# Editing a nanobody against a Paenibacillus helix-turn-helix protein

The starting design was a 123-residue nanobody: DVQLVESGGGLVQPGGSLRLSCAASGFEADDDWMGWFRQAPGKEREFIGGINSDKGATYYAVSVKGRFTISRDNSKNTLYLQMNSLRPEDTAVYYCAAIEVLFGGGLTITIYWGQGTLVTVSS

Its target was a helix-turn-helix conjugative transposon-like domain-containing protein from Paenibacillus, or possibly one domain of it: MEKDLYTLVSLAQQGDRGALESILEMFSPLLNKQKRMVGLNDQDDLLQTLRELLIEKTLHFDIEHSPDFSHFKKLKGELNDD

The nanobody's CDR3 loop lay across a hydrophobic, largely helical target surface that included Phe27, Leu53 and Leu54. CDR1 and CDR2 reached target Lys57 and Glu56, while the framework covered the stretch from target Met37 to Leu46. Residues are numbered sequentially along each chain, without an antibody scheme.

All structures and outcomes here are a structural model's predictions, plausible but untested. Each mutant was made from, and compared with, the best design so far, called the parent sequence.

## Mutant 1

W33Y, L107Y, T108H and I111S came together. Binder Trp33 had rested on target Thr49 and Leu53, Leu107 on target Phe27 and Leu54, and Ile111 on target Gln34 and Met37, while Thr108 grazed target Glu78. The set was predicted to be deleterious. No reliable pose emerged, perhaps because three packing residues changed at once.

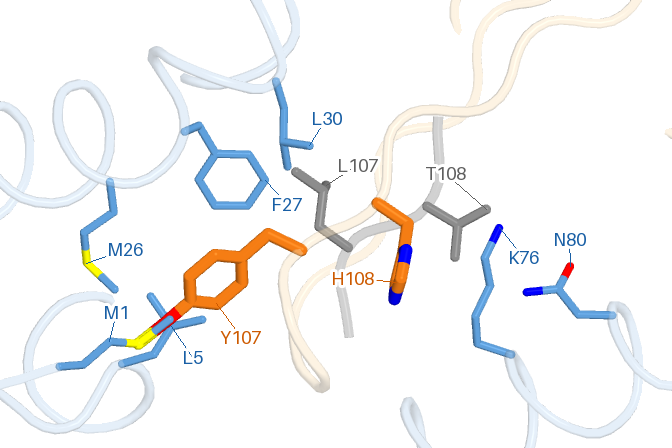
L107Y and T108H near target Leu5, Met26 and Phe27, with old side chains gray, new ones orange and target residues blue. These views use one predicted model apiece and draw its polar contacts as dashes; some don't hold up in repeat predictions, and the text doesn't count them.

## Mutant 2

E28T changed a CDR1 glutamate that had no lasting target contact. It was predicted to be neutral and was not kept. That fits a position outside the interface, although the mutant's pose was uncertain.

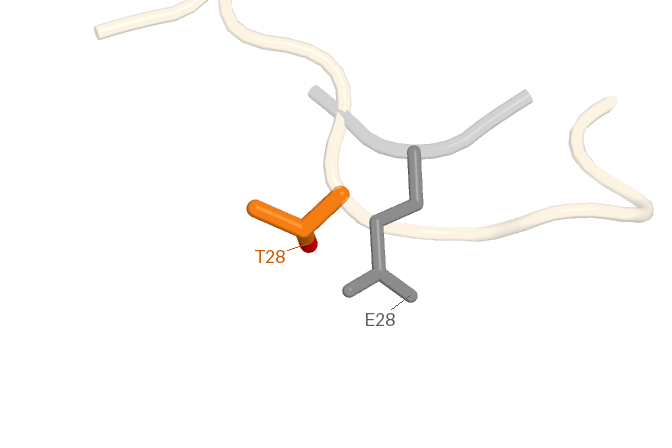
E28T laid onto the parent's pose, with no target residue close enough to draw.

## Mutant 3

This mutant combined K55R, V101I, L102N and T108S. Binder Lys55 had formed a salt bridge with target Glu56, and Val101 had touched target Leu53 and Lys57. Leu102 and Thr108 of the binder made little or no contact.

Predicted to be beneficial, it became the parent sequence. Binder Ile101 now also reached target Phe27 and Leu54, and Phe103 gained target Leu5 and Phe27, while the salt bridge disappeared. Fuller hydrophobic packing is a plausible cause, though no edit was isolated.

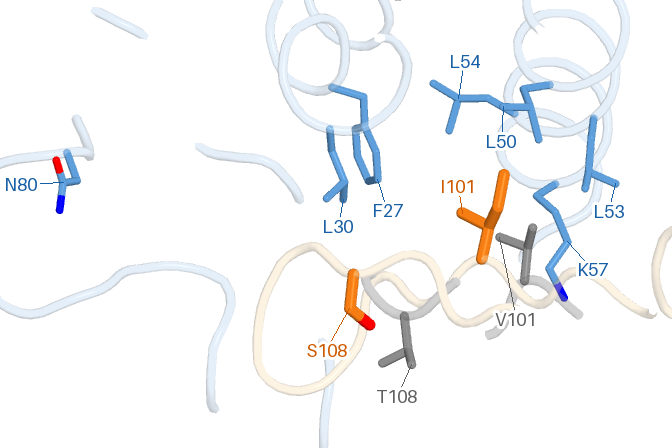
V101I and T108S among target Phe27, Leu30, Leu53 and Leu54.

## Mutant 4

D54N, Y59N, G105Y and S108Y replaced residues that only brushed the target, at Glu56, Thr49, Asp68 and the Phe27/Leu30 pair respectively. The predicted effect was neutral, and the parent sequence stayed. Binder Asn59 hydrogen-bonded to target Thr49, but Ile101 and Phe103 left target Phe27, so gains and losses may have cancelled.

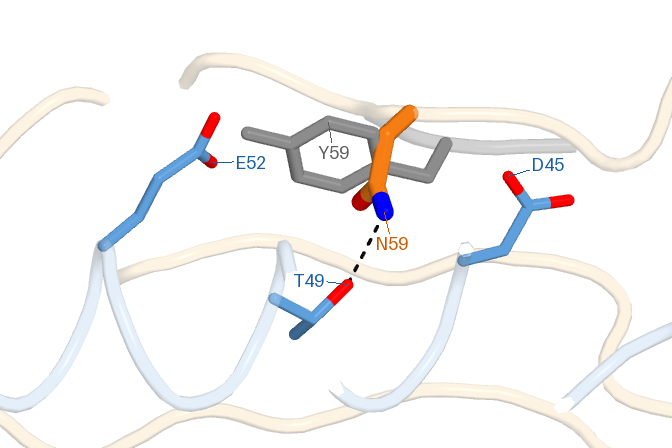
Y59N beside target Asp45, Thr49 and Glu52.

## Mutant 5

D31P replaced a CDR1 aspartate that grazed target Lys57. This edit was predicted to be beneficial and was carried forward. Proline made no steady contact itself, but binder Asp32 now packed against target Lys57, which also gained a backbone hydrogen bond with binder Ile101. Proline restricts the backbone and may have helped position its neighbor.

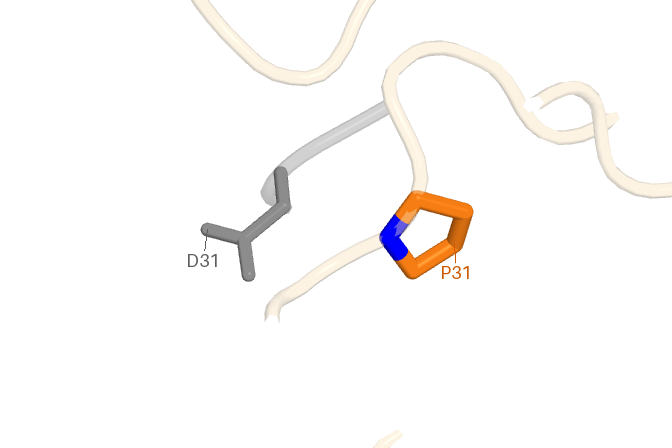
D31P, with the old binder laid onto the new pose and no target residue nearby.

## Mutant 6

R55G removed an arginine that by now formed a salt bridge with target Glu56, and G104E replaced a glycine skimming target Asp68. The pair was predicted to be neutral and was dropped. Binder Gly55 lost contact and Glu104 only brushed the target, suggesting that the bridge was dispensable.

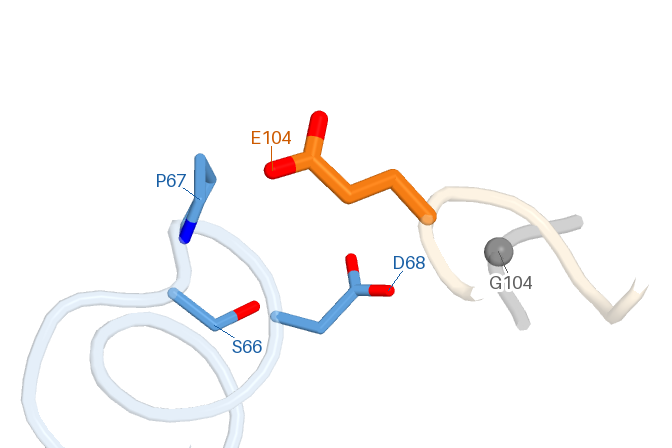
G104E near target Ser66, Pro67 and Asp68.

## Mutant 7

R55G again removed the bridge to target Glu56, this time with N102I at a CDR3 position lacking steady contact. Here the prediction was deleterious. Neither new residue engaged the target, and the contacts do not explain the difference from mutant 6.

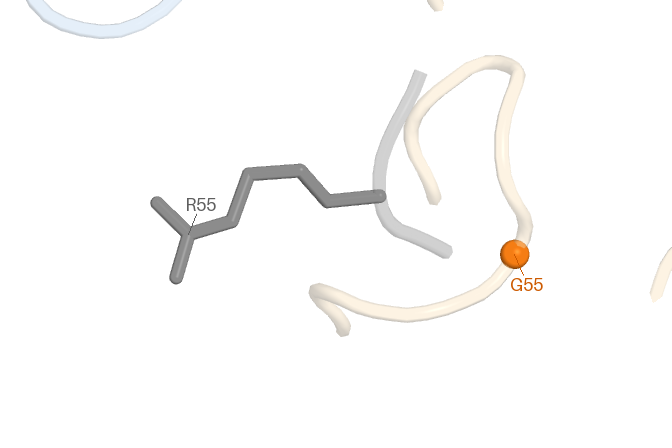
R55G, with the old binder laid onto the new pose and no target residue nearby.

## Mutant 8

D32Y replaced the aspartate that lay against target Leu53 and paired with target Lys57, while I111L altered the residue on target Gln34 and Met37. Together they were predicted to be strongly deleterious. The model could not place this mutant reliably. Losing the salt bridge is a plausible cause, but I111L may have contributed.

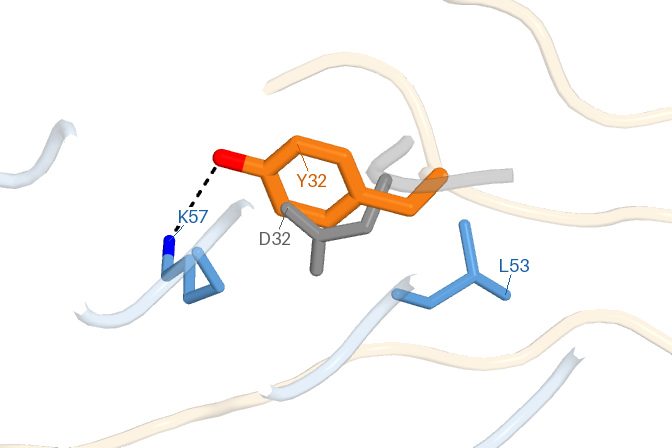
D32Y beside target Leu53 and Lys57.

## Mutant 9

R55H changed the partner of target Glu56, and L107I a leucine resting on target Leu5 and Phe27. The outcome was predicted to be neutral, leaving the parent sequence in place. Binder His55 hydrogen-bonded to target Glu56, and Ile107 added target Leu54 and Phe72. Both apparently filled their predecessors' roles.

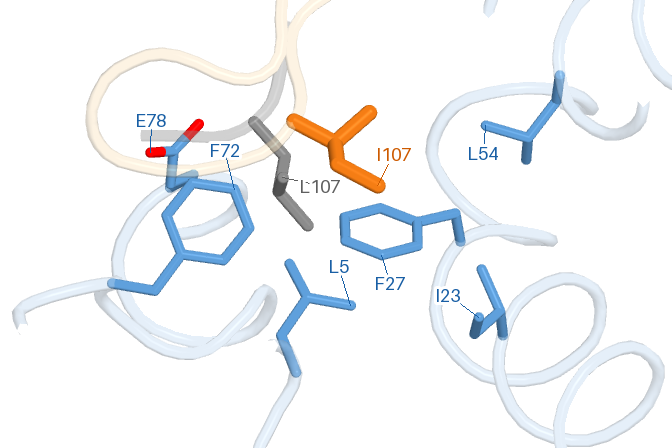
L107I near target Leu5, Phe27, Leu54 and Phe72, with the old binder laid onto the new pose.

## Mutant 10

W33I and I99M changed two residues touching target Leu53, with the tryptophan also covering target Thr49. They were predicted to be deleterious. Binder Ile33 kept only target Leu53, Met99 met target Leu50, and framework Phe47 lost target Asp42 and Asp45. The broad tryptophan ring may help seat the nanobody, though it was never changed alone.

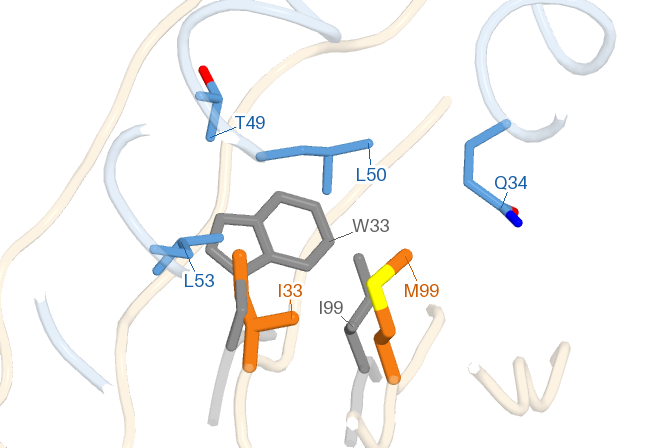
W33I and I99M near target Thr49, Leu50 and Leu53.

## Mutant 11

A57T altered a CDR2 alanine without steady contact, and I111T the isoleucine on target Gln34 and Met37. The prediction was beneficial, and both edits joined the parent sequence. Binder Thr57 remained free, while Thr111 hydrogen-bonded to target Gln34 and still touched target Met37. Threonine's hydroxyl and methyl groups probably suit this partly polar site.

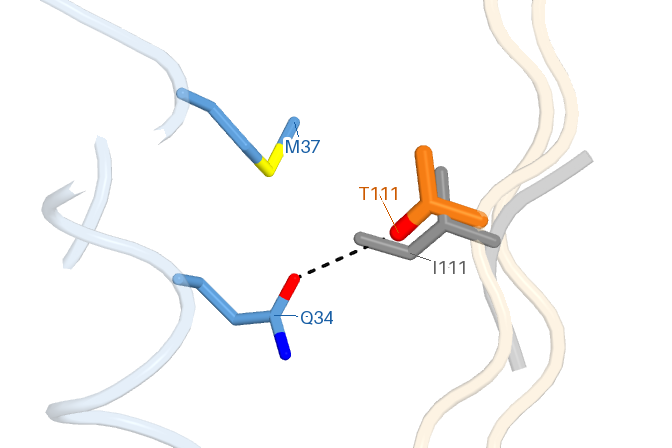
I111T beside target Gln34 and Met37.

## Mutant 12

G105L added a side chain where glycine had skimmed target Asp68. Predicted to be neutral, it was set aside. The leucine only grazed target Phe72, probably burying too little surface to matter.

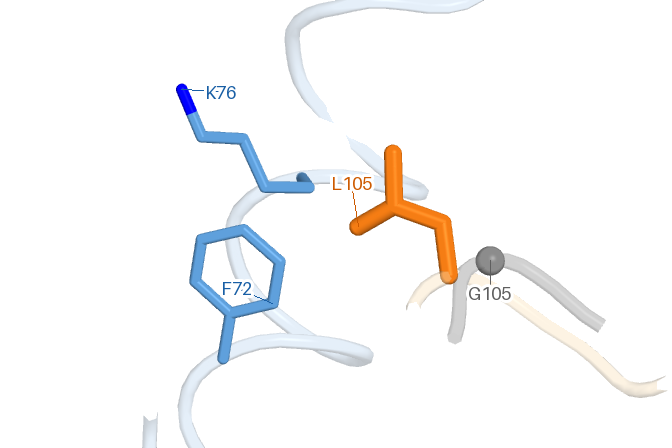
G105L near target Phe72 and Lys76.

## Mutant 13

D32Q removed the charge paired with target Lys57, and T111Y enlarged the threonine bonded to target Gln34. This combination was predicted to be deleterious. Binder Gln32 bonded to the backbone of target Leu53 but lost the salt bridge. Tyr111 kept a bond to target Gln34, yet binder Ile109 left target Phe27 and Leu31. Either loss could be responsible.

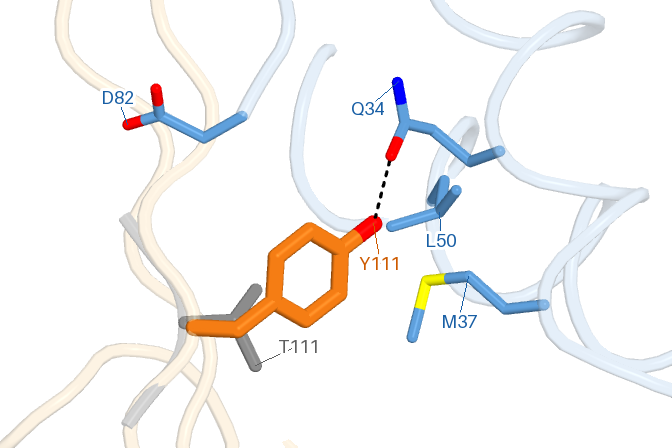
T111Y near target Gln34, Met37 and Leu50, with the old binder laid onto the new pose.

## Mutant 14

The edits were Y59K, G104H, S108R and I109D. Binder Tyr59 had hydrogen-bonded to target Asp45, Gly104 and Ser108 made glancing contacts, and Ile109 nestled among target Phe27, Leu30, Leu31 and Gln34.

The predicted effect was strongly deleterious. Binder Asp109 merely brushed target Leu30, Lys59 lost the hydrogen bond, Arg108 had no steady partner, and His104 met target Asp68. Putting a charge on the hydrophobic patch was probably costly, though the other edits may share the blame.

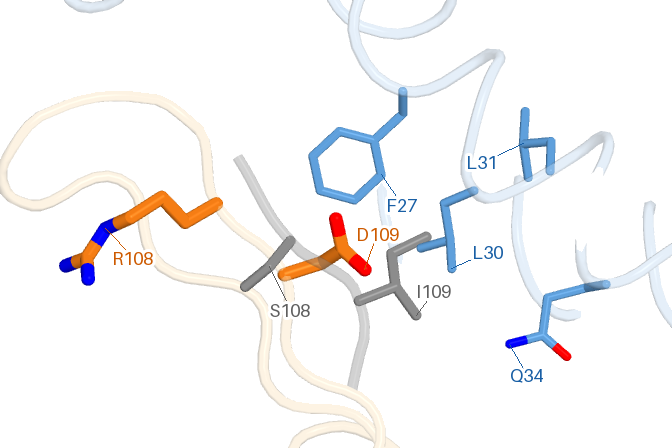
I109D and S108R near target Phe27, Leu30, Leu31 and Gln34.

## Mutant 15

R55Q replaced the arginine paired with target Glu56, and I101L the isoleucine on target Phe27, Leu53, Leu54 and Lys57. The mutant was predicted to be neutral and was not retained. Binder Gln55 hydrogen-bonded to target His60 while Leu101 lost target Phe27, possibly an even trade.

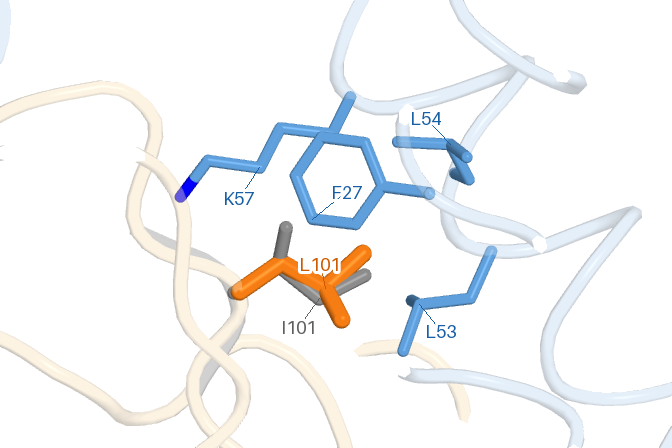
I101L among target Phe27, Leu53, Leu54 and Lys57.

## Mutant 16

T111Y alone replaced the threonine contacting target Gln34 and Met37. It was predicted to be deleterious. Tyrosine touched both without the hydrogen bond, and binder Ile109 again left target Phe27 and Leu31. Because mutant 13 kept that bond and still fared worse, the likelier problem is a bulky ring disturbing nearby packing.

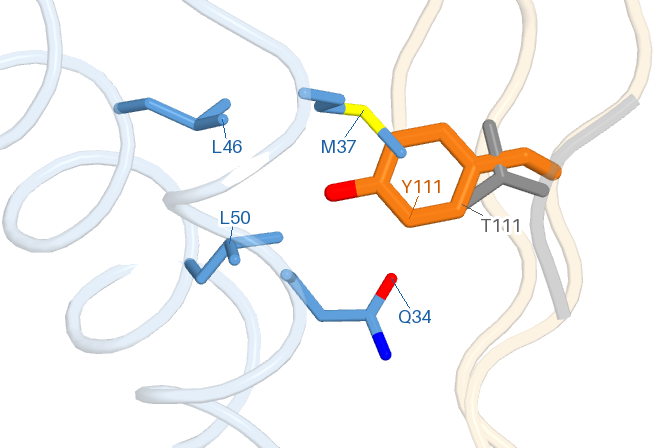
T111Y near target Gln34, Met37, Leu46 and Leu50.

## Mutant 17

D54H changed a CDR2 residue with no steady contact, and I109L the isoleucine on target Phe27, Leu30, Leu31 and Gln34. The prediction was neutral, so neither was kept. Binder Leu109 held only target Leu30 and Gln34, perhaps offset by His54 settling against target Glu56 and Lys57.

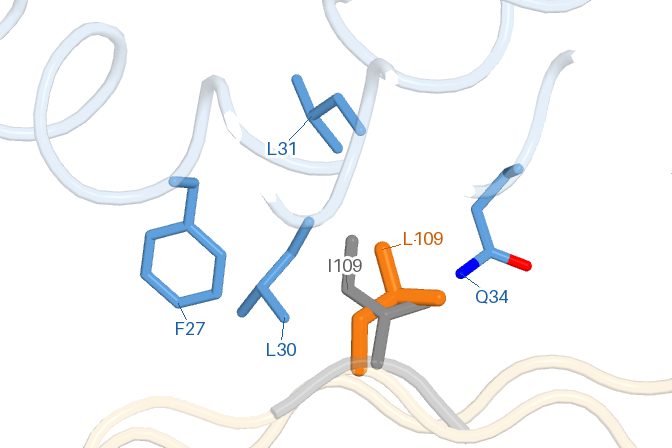
I109L beside target Phe27, Leu30, Leu31 and Gln34.

## Mutant 18

N52T replaced an asparagine grazing target Leu53 and Glu56, and L107P a leucine on target Leu5, Met26 and Phe27. The pair was predicted to be beneficial and was adopted. Proline preserved the leucine's contacts. Binder Thr52 packed against both its target neighbors and hydrogen-bonded to Glu56, while binder Asp54 and Arg55 gained bonds with target His60 and Glu56. A closer CDR2 fit, a stiffer CDR3 or both could explain the gain.

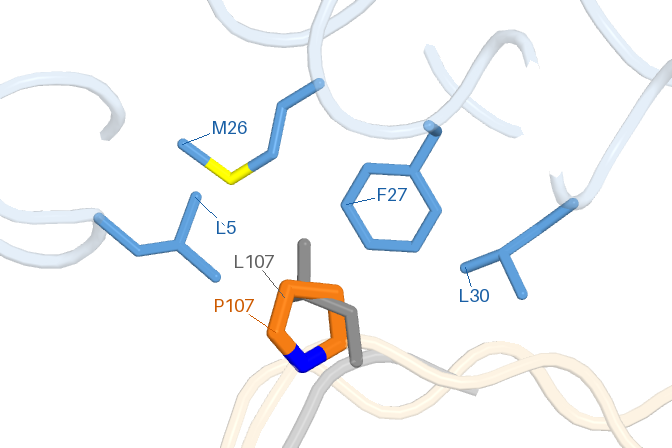
L107P near target Leu5, Met26, Phe27 and Leu30.

## What the target wants

The best design came from mutant 18 and was predicted to be far better than the start. It carried D31P, N52T, K55R, A57T, V101I, L102N, L107P, T108S and I111T.

Its sequence was: DVQLVESGGGLVQPGGSLRLSCAASGFEADPDWMGWFRQAPGKEREFIGGITSDRGTTYYAVSVKGRFTISRDNSKNTLYLQMNSLRPEDTAVYYCAAIEINFGGGPSITTYWGQGTLVTVSS

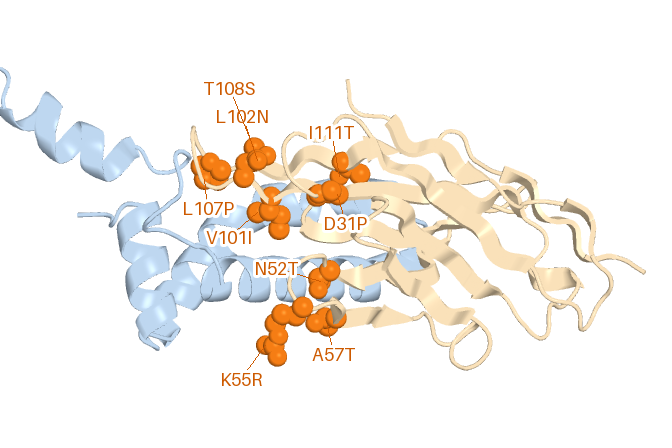
The final complex, with the target pale blue, the binder pale orange and side chains that differ from the start as orange spheres.

The predictions favor a nonpolar CDR3 face, with binder Ile101, Phe103, Pro107 and Ile109 surrounding target Phe27. Around it they favor small polar partners: binder Thr111 for target Gln34, Thr52 for target Glu56, and acidic Asp32, preceded by proline, for target Lys57. Binder Trp33 and the unedited framework residues Phe37, Phe47 and Trp113 supplied aromatic packing, while binder positions 55, 104 and 105 seemed more tolerant.

The clearest thing to avoid is tyrosine at binder position 111. Less certainly, since those edits came in combinations, the predictions also argue against putting a charge at binder position 109, shrinking Trp33 or removing the charge of Asp32.